The target was the transglycosylase SLT domain-containing protein from Desulfobacterales.

Target sequence: MPFYYPQFKDLISQTLKSMELYSESAVNLLLGTAAQESGFGTYIRQIRGPARGVFQCEPATELDIWDNYLRYKLELADRILRVTGVKHPSATHLETHLDYQIALCRVHYLRVKASLPAADDIPGLAAYWKRHYNTALGAGTVDQFIDNYRKYCTTP

Starting minibinder sequence: SEEEKIKEKLRKLLEQIIELSEEIENSPNMSEEEIKKYMEQLENLQKEIEKLKEEVKDNEDLRARAMLLLLFIKFKIKFLRKMQ

Folding the sequences together gives this model.
């Protein structure tokens, strides 16, 4: 069963506010990313590969974020550990700690120089996801992201 | 080189910290003596990393590696103190 949209949106918003990285654009980008990557939380583990959680983060990407980005941003690193309760990188946490998954997905996008599209620019958010997140075998499309966003990110 | 030797030490210490942290997480019913053992191990790692951090204070990259390791240790020590 996919997430209940209002509750998942609230969790993303709370987590991003606690990290001091909140914007409506970031919330909608993460909502769309979860919609596309996991069917809005329909699964938490890749069937044939290493990706984990509702944003399908790989353990290698997790370690790269810590070793090559967060170690130069120790206030942000400290805030993530406090907010999520995770005390070290672990592939298990990528499946079991939803707020940690949110935090890492946000930081993954934070490493991108390009500014976020406007919060209501769903095609722009889809293009941003396609360009900067869907880097592996790249099967997902901008249209799929848009369709999945509109399917899941709605009040029942 | 001396820089490369210190980098390798920090990499091995990261592995030790992750292994120790996972061992602690998988031991939910630790005795007081087990908690003391883990605390001593973390404090020894902390001391070693503080020494390395001072040795490399002029190398931004190596200092940042040491500081990240100290952050992980800090939170694990806090975790163990709450269990006492």
């Amino acid at each position: 069963m996919p997430f209940y949209y209002p509750q998942f949106k609230d969790l993303i918003s709370q987590t991003l506010k606690s990290m001091e990285l909140y914007s409506e654009s970031a919330v909608n980008l993460l909502l769309g990313t979860a919609a596309q990557e996991s069917g809005f939380g329909t699964y938490i583990r890749q069937i044939r590969g290493p990706a984990r959680g509702v944003f399908q983060c790989e353990p290698a990407t997790e370690l790269d974020i810590w070793d090559n980005y967060l170690r130069y941003k120790l206030e942000l690193a400290d805030r993530i550990l406090r907010v999520t309760g995770v005390k070290h990188p672990s592939a298990t946490h990528l499946e079991t700690h939803l707020d940690y998954q949110i935090a890492l997905c946000r930081v993954h996008y934070l490493r991108v120089k390009a500014s976020l599209p406007a919060a209501d620019d769903i095609p722009g958010l889809a293009a941003y996801w396609k360009r900067h997140y869907n880097t592996a075998l790249g099967a997902g499309t901008v249209d799929q992201f848009i369709d999945n966003y509109r399917k899941y990110c709605t009040t029942p | 080189s001396e820089e490369e030797k210190i980098k390798e030490k920090l990499r091995k210490l990261l592995e030790q910290i992750i292994e120790l942290s996972e061992e602690i997480e998988n031991s939910p019913n630790m005795s007081e003596e087990e908690i003391k053992k883990y605390m001593e191990q973390l404090e020894n790692l902390q001391k070693e990393i503080e020494k390395l951090k001072e040795e490399v204070k002029d190398n931004e990259d190596l200092r940042a590696r040491a500081m990240l390791l100290l952050l992980f240790i800090k939170f694990k020590i806090k975790f163990l103190r709450k269990m006492q």

All structures and binding effects described here were computed, and only experiments could confirm them.

## Candidate 1: E25L

Glu25, in the binder's first helix, only grazed target His88 and His93. With E25L, the target was predicted to be held more weakly. The complex could not be modelled reliably, and such marginal starting contacts did not explain the loss. The starting design remained the parent.

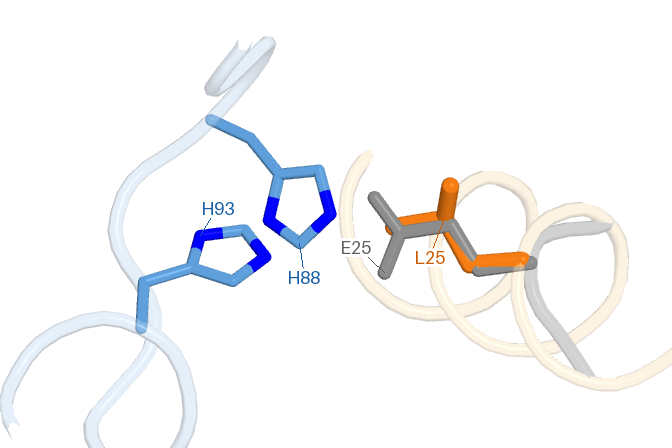
E25L is overlaid on the parent's pose near target His88 and His93, with the old side chain gray, the new one orange and target residues blue. In every panel, a dashed line is a polar contact in that particular model; the text counts only contacts that most of the models share.

## Candidate 2: E22K, E25A, D61N

Binder Glu22 rested against target His88, with Glu25 at the fringe. Asp61, in the binder's third helix, formed a salt bridge and backbone hydrogen bond with target Arg71 and hydrogen-bonded to target Tyr72. Compared with the parent, E22K, E25A and D61N together produced far looser predicted binding. No dependable pose emerged. Neutralizing Asp61 or reversing the charge at position 22 may have contributed, but the effects could not be separated.

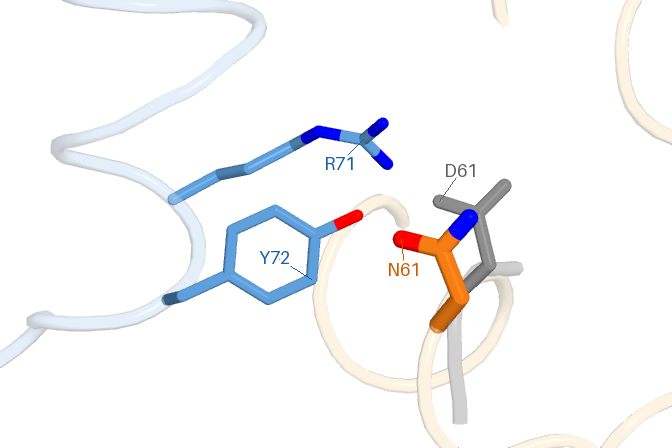
D61N is overlaid on the parent's pose beside target Arg71 and Tyr72.

## Candidate 3: M67N

Met67, in the binder's third helix, lay against target Leu74. The computed consequence of M67N for complex formation was a loss. The binder's placement became uncertain, plausibly because a short, polar amide covers leucine poorly compared with a flexible, nonpolar methionine.

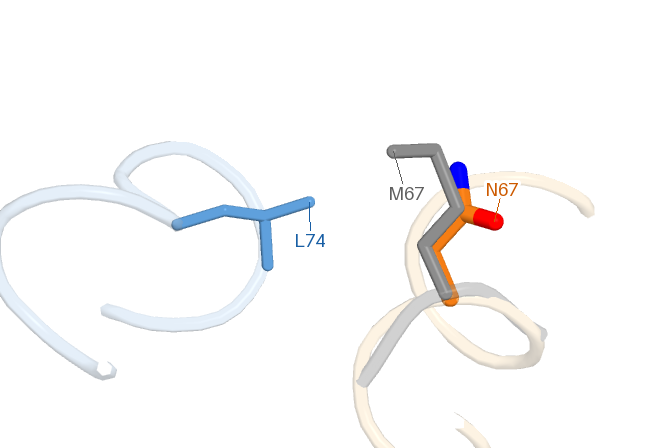
M67N is shown beside target Leu74.

## Candidate 4: E25D

E25D shortened the binder glutamate that skimmed target His88 and His93 while preserving its charge. Had it been adopted, the target would be expected to be held more weakly. The pose was unreliable, so a negative charge here was evidently not sufficient in this parent.

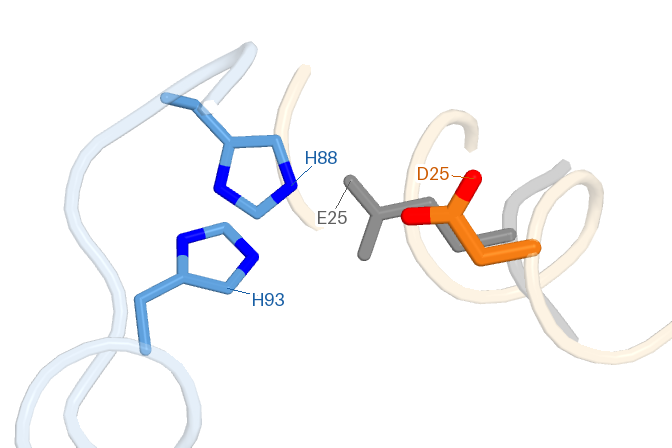
E25D is shown near target His88 and His93.

## Candidate 5: E25T

E25T placed a small, neutral, polar residue at the same peripheral binder position, near target His88 and His93. Relative to the parent, it produced roughly equivalent predicted binding. Thr25 made no persistent contact with the target, and the contacts did not reveal why threonine was tolerated when leucine and aspartate were not. The parent was retained.

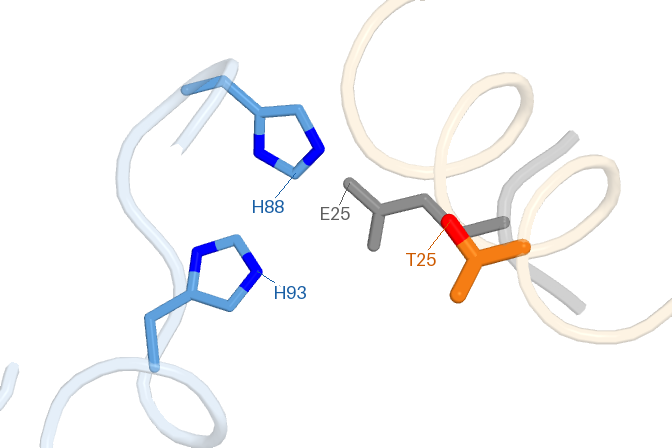
E25T is shown near target His88 and His93.

## Candidate 6: E22L

E22L replaced the first-helix binder glutamate lying against target His88 with a hydrophobic residue. The modelled effect on complex formation was a large loss. No trustworthy pose was obtained, suggesting that nonpolar bulk could not substitute for a carboxylate beside this histidine.

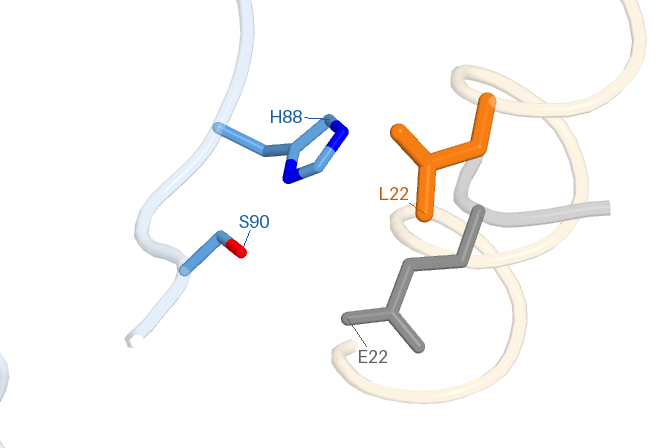
E22L is shown near target His88 and Ser90.

## Candidate 7: R65H, L71E, K78E

In the binder's third helix, Arg65 touched target Arg71 despite their like charges, Leu71 contacted target Ala77, Asp78 and Leu81, and Lys78 had no stable partner. With R65H, L71E and K78E, the target was predicted to be held far more weakly. The binding mode was unresolved. L71E would bring a negative charge against nonpolar residues and target Asp78, a plausible cause that was not tested alone.

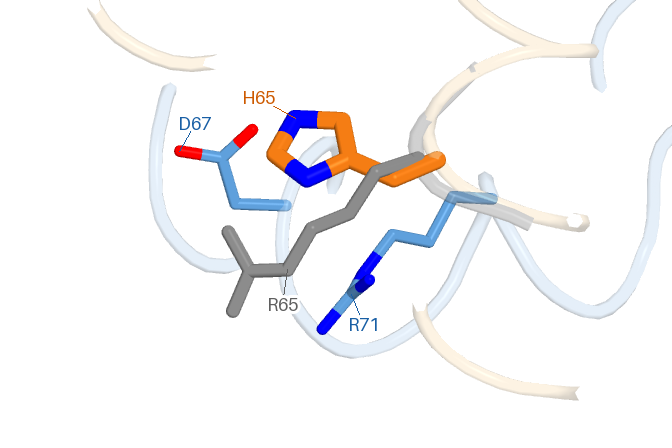
R65H is overlaid on the parent's pose near target Asp67 and Arg71.

## Candidate 8: L14Q, E25T, F75D

Binder Leu14 had no lasting target contact, Glu25 was peripheral, and Phe75 lay against target Asp78, Leu81, Arg82 and Lys87. Against the parent, L14Q, E25T and F75D gave much looser computed binding. The complex was poorly defined. Since E25T alone had been neutral, the other mutations were likelier causes: Asp75 might repel target Asp78, and Gln14 might disturb the binder's own packing.

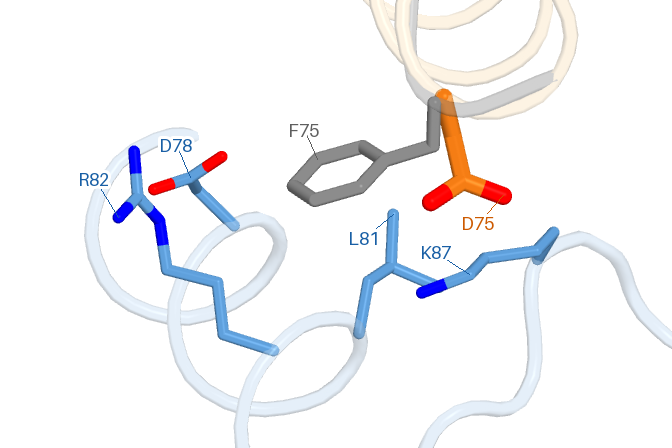
F75D is overlaid on the parent's pose among target Asp78, Leu81, Arg82 and Lys87.

## Candidate 9: E22S

E22S exchanged the binder glutamate adjoining target His88 for a small hydroxyl side chain. Its predicted consequence for complex formation was a large loss, with no well-defined pose. Taken with E22L, this suggested that glutamate's reach and charge mattered, since neither hydrophobicity nor polarity alone replaced them.

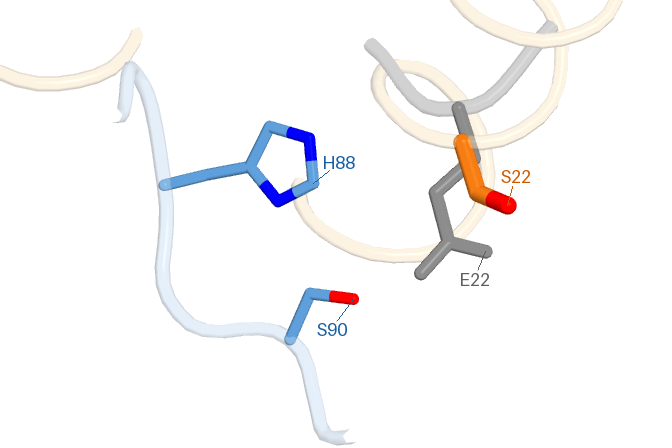
E22S is shown near target His88 and Ser90.

## Candidate 10: F72M

Phe72, in the binder's third helix, nestled among target Trp66, Leu81, His88 and Pro89. Had F72M been adopted, the target would be expected to be held much more weakly. The binder could not be placed with confidence. Methionine is also hydrophobic, so this ring-rich site probably depended on phenylalanine's flat, rigid shape.

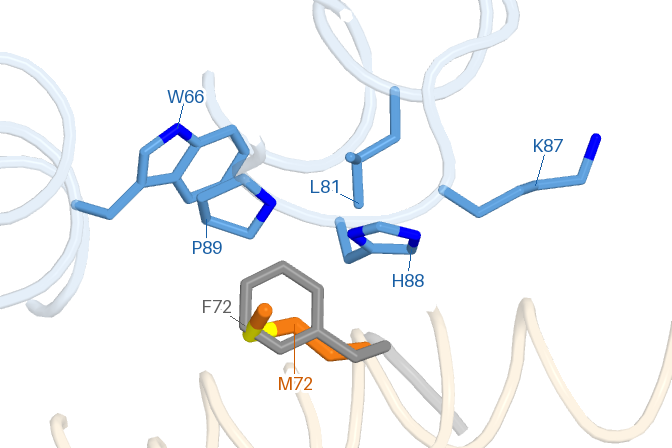
F72M is shown among target Trp66, Leu81, Lys87, His88 and Pro89.

## Candidate 11: K76N

Lys76, in the binder's third helix, lay against Lys87 in a target loop. K76N, compared with the parent, produced far tighter predicted binding and became the new parent.

Asn76 still touched target Lys87, which gained packing and a salt bridge with binder Glu25, as well as contact with binder Phe79. Binder Ser21 lost its contact with target His88. Removing a neighbouring positive charge probably allowed the target lysine to settle against the binder.

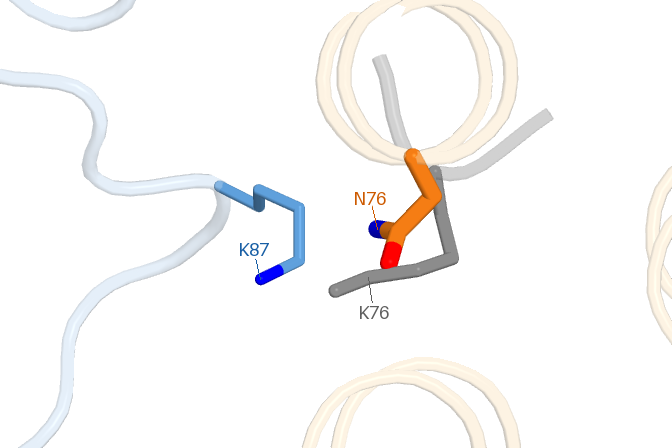
K76N is shown beside target Lys87.

## Candidate 12: F79E

F79E introduced a carboxylate where binder Phe79 now leaned on target Lys87. The computed effect on complex formation was negligible, and the parent was kept. Glu79 preserved the contact but formed no salt bridge, suggesting that either side chain could flank the lysine adequately.

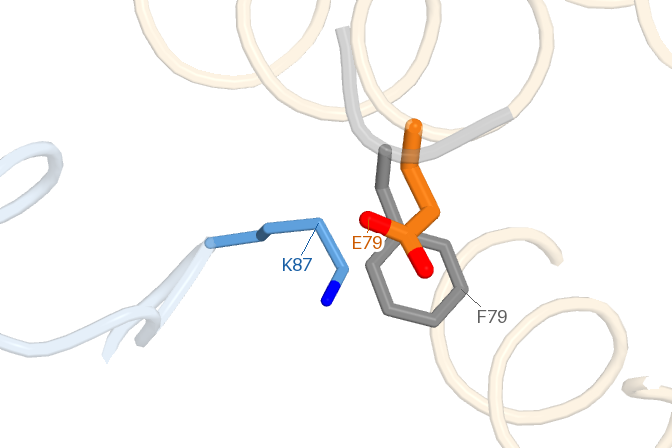
F79E is shown beside target Lys87.

## Candidate 13: L68I

Leu68, in the binder's third helix, sat against target Trp66 and Arg71. With L68I, the target was predicted to be held more tightly, and this candidate became the parent.

Ile68 kept the same partners. Binder Asp61 lost its backbone hydrogen bond with target Arg71, and binder Arg65 lost a salt bridge the parent had made with target Asp67. These changes did not explain the gain, although isoleucine's branching may have fitted the surface better.

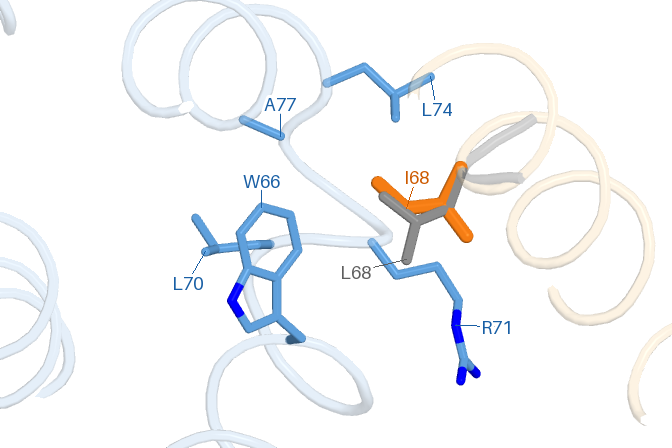
L68I is shown among target Trp66, Leu70, Arg71, Leu74 and Ala77.

## Candidate 14: D61N, L71A, F75P

Binder Asp61 made polar bonds with target Arg71 and Tyr72, while binder Leu71 and Phe75 covered the target helix from Ala77 to Arg82, with Phe75 also reaching Lys87. Relative to the parent, D61N, L71A and F75P produced far looser modelled binding. No credible pose remained. Loss of a charge, a smaller nonpolar surface and a helix-disrupting proline could each have contributed.

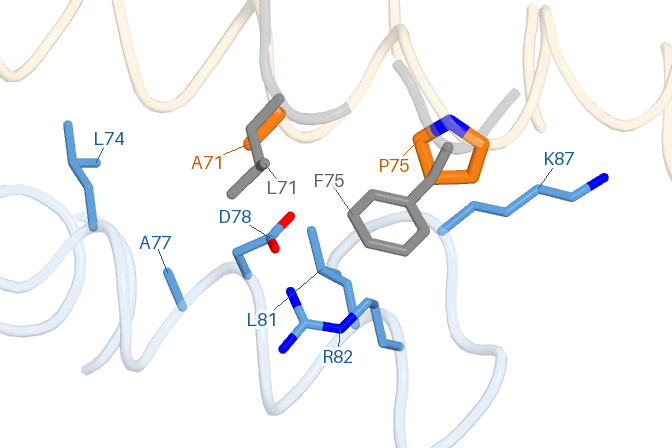
F75P and L71A are shown near target Leu74, Ala77, Asp78, Leu81, Arg82 and Lys87.

## Candidate 15: I18L, R65A, F75M

Binder Ile18 touched target His88, binder Arg65 adjoined target Arg71, and binder Phe75 contacted target Asp78, Leu81, Arg82 and Lys87. The predicted consequence of I18L, R65A and F75M for complex formation was a large loss.

Leu18 kept its contact, but Ala65 scarcely reached target Arg71, which also lost its salt bridge with binder Asp61. Met75 retained its partners except target Asp78. Thinner coverage may have outweighed any relief of repulsion between the arginines, though no mutation was isolated.

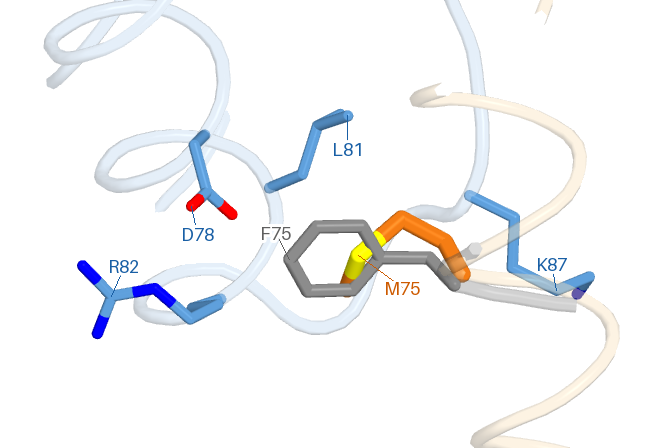
F75M is shown among target Asp78, Leu81, Arg82 and Lys87.

## Candidate 16: E25D, E60Y, F75H

Binder Glu25 lay against target Lys87 in a salt bridge, Glu60 had no consistent target contact, and Phe75 spanned target Asp78, Leu81, Arg82 and Lys87. With E25D, E60Y and F75H, the target was predicted to be held more tightly, and all three mutations were carried forward.

Asp25 kept the salt bridge, and Tyr60 reached target Tyr72. His75 hydrogen-bonded to target Asp78 and still contacted Leu81 and Arg82, though no longer Lys87. Binder Ser21 gained a hydrogen bond to target Lys87, and binder Ile68 reached target Leu74.

The added aromatic contact and a ring capable of hydrogen bonding were plausible benefits, but neither could be credited individually. E25D had been unfavorable alone, before position 25 engaged target Lys87, so its effect may have depended on context or been offset here.

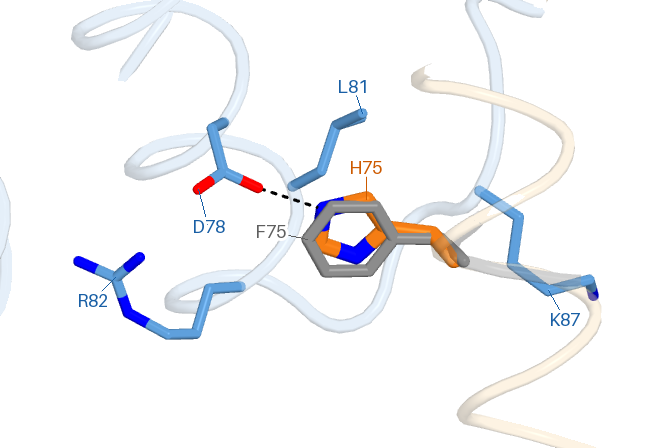
F75H is shown among target Asp78, Leu81, Arg82 and Lys87.

## Candidate 17: I68H

Binder Ile68 contacted target Trp66, Arg71 and Leu74. I68H, compared with the parent, produced looser predicted binding and was not retained.

His68 touched target Trp66, Leu70 and Arg71 and hydrogen-bonded to the backbone of the latter two, while contact with target Leu74 passed to binder Leu71. The new bonds may not have repaid the cost of burying a polar ring in a largely nonpolar site.

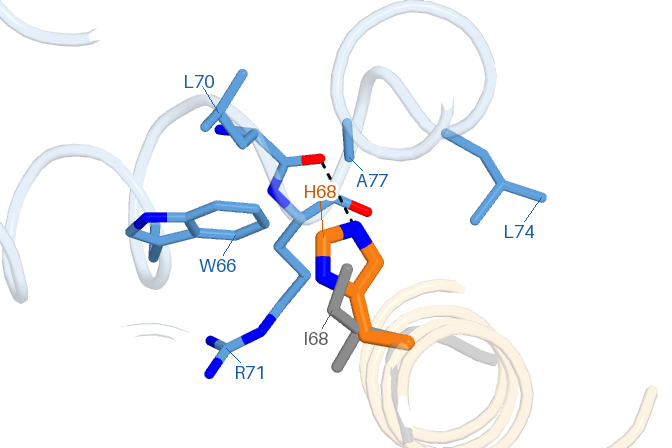
I68H is shown among target Trp66, Leu70, Arg71, Leu74 and Ala77.

## Candidate 18: N76S

N76S shortened the binder asparagine resting against target Lys87. It made essentially no computed difference to complex formation, and the parent stood. Ser76 only brushed the lysine, while binder Ser21 regained packing against target His88. This supported the inference that K76N had helped mainly by removing the binder lysine.

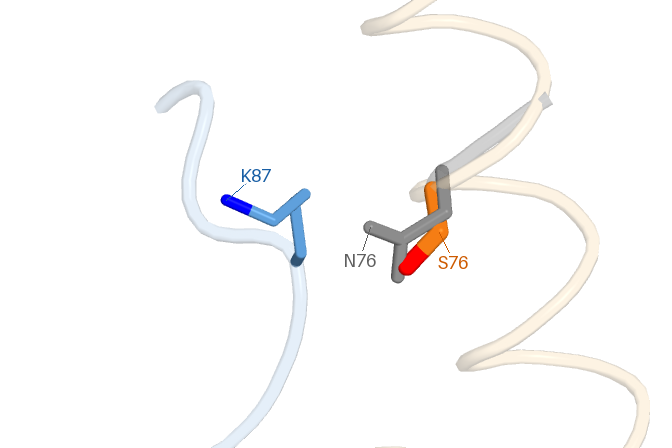
N76S is shown beside target Lys87.

## Final design and interface preferences

Candidate 16 was the best overall. It carried E25D, E60Y, L68I, F75H and K76N, had a confidently modelled interface, and was predicted to bind far better than the starting design.

Final sequence: SEEEKIKEKLRKLLEQIIELSEEIDNSPNMSEEEIKKYMEQLENLQKEIEKLKEEVKDNYDLRARAMILLLFIKHNIKFLRKMQ

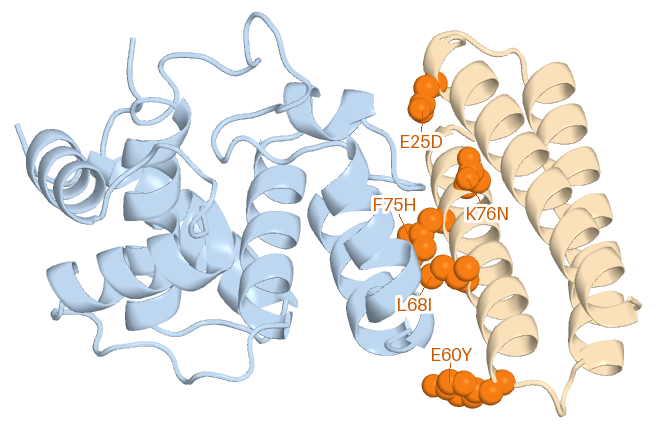
The final complex is shown with the target pale blue, the binder pale orange and side chains differing from the start as orange spheres.

The predictions favored a nonpolar core on the binder's third helix: an aromatic Phe72 among target Trp66, Leu81, His88 and Pro89, isoleucine at 68, and Met67 against target Leu74. Binder Leu71 also belonged to this core, although it was changed only in combinations.

Around target Lys87, they favored a small, neutral, polar residue at binder position 76, accompanied by an acidic residue at 25, while position 79 accepted phenylalanine or glutamate. Beside target His88, binder Glu22 was best left in place, although it was not among the final design's contacts. Binder His75 and Lys74 complemented target Asp78, and binder Tyr60 and Asp61 engaged target Tyr72, but their individual contributions were not established.

The predictions argued against lysine at binder position 76, polar replacements at 67 or 68, and loss of the ring at 72. Every combination that removed the ring at 75 also fared poorly. Relieving like-charge crowding at target Lys87 while preserving the nonpolar core was the best-supported route to tighter predicted binding.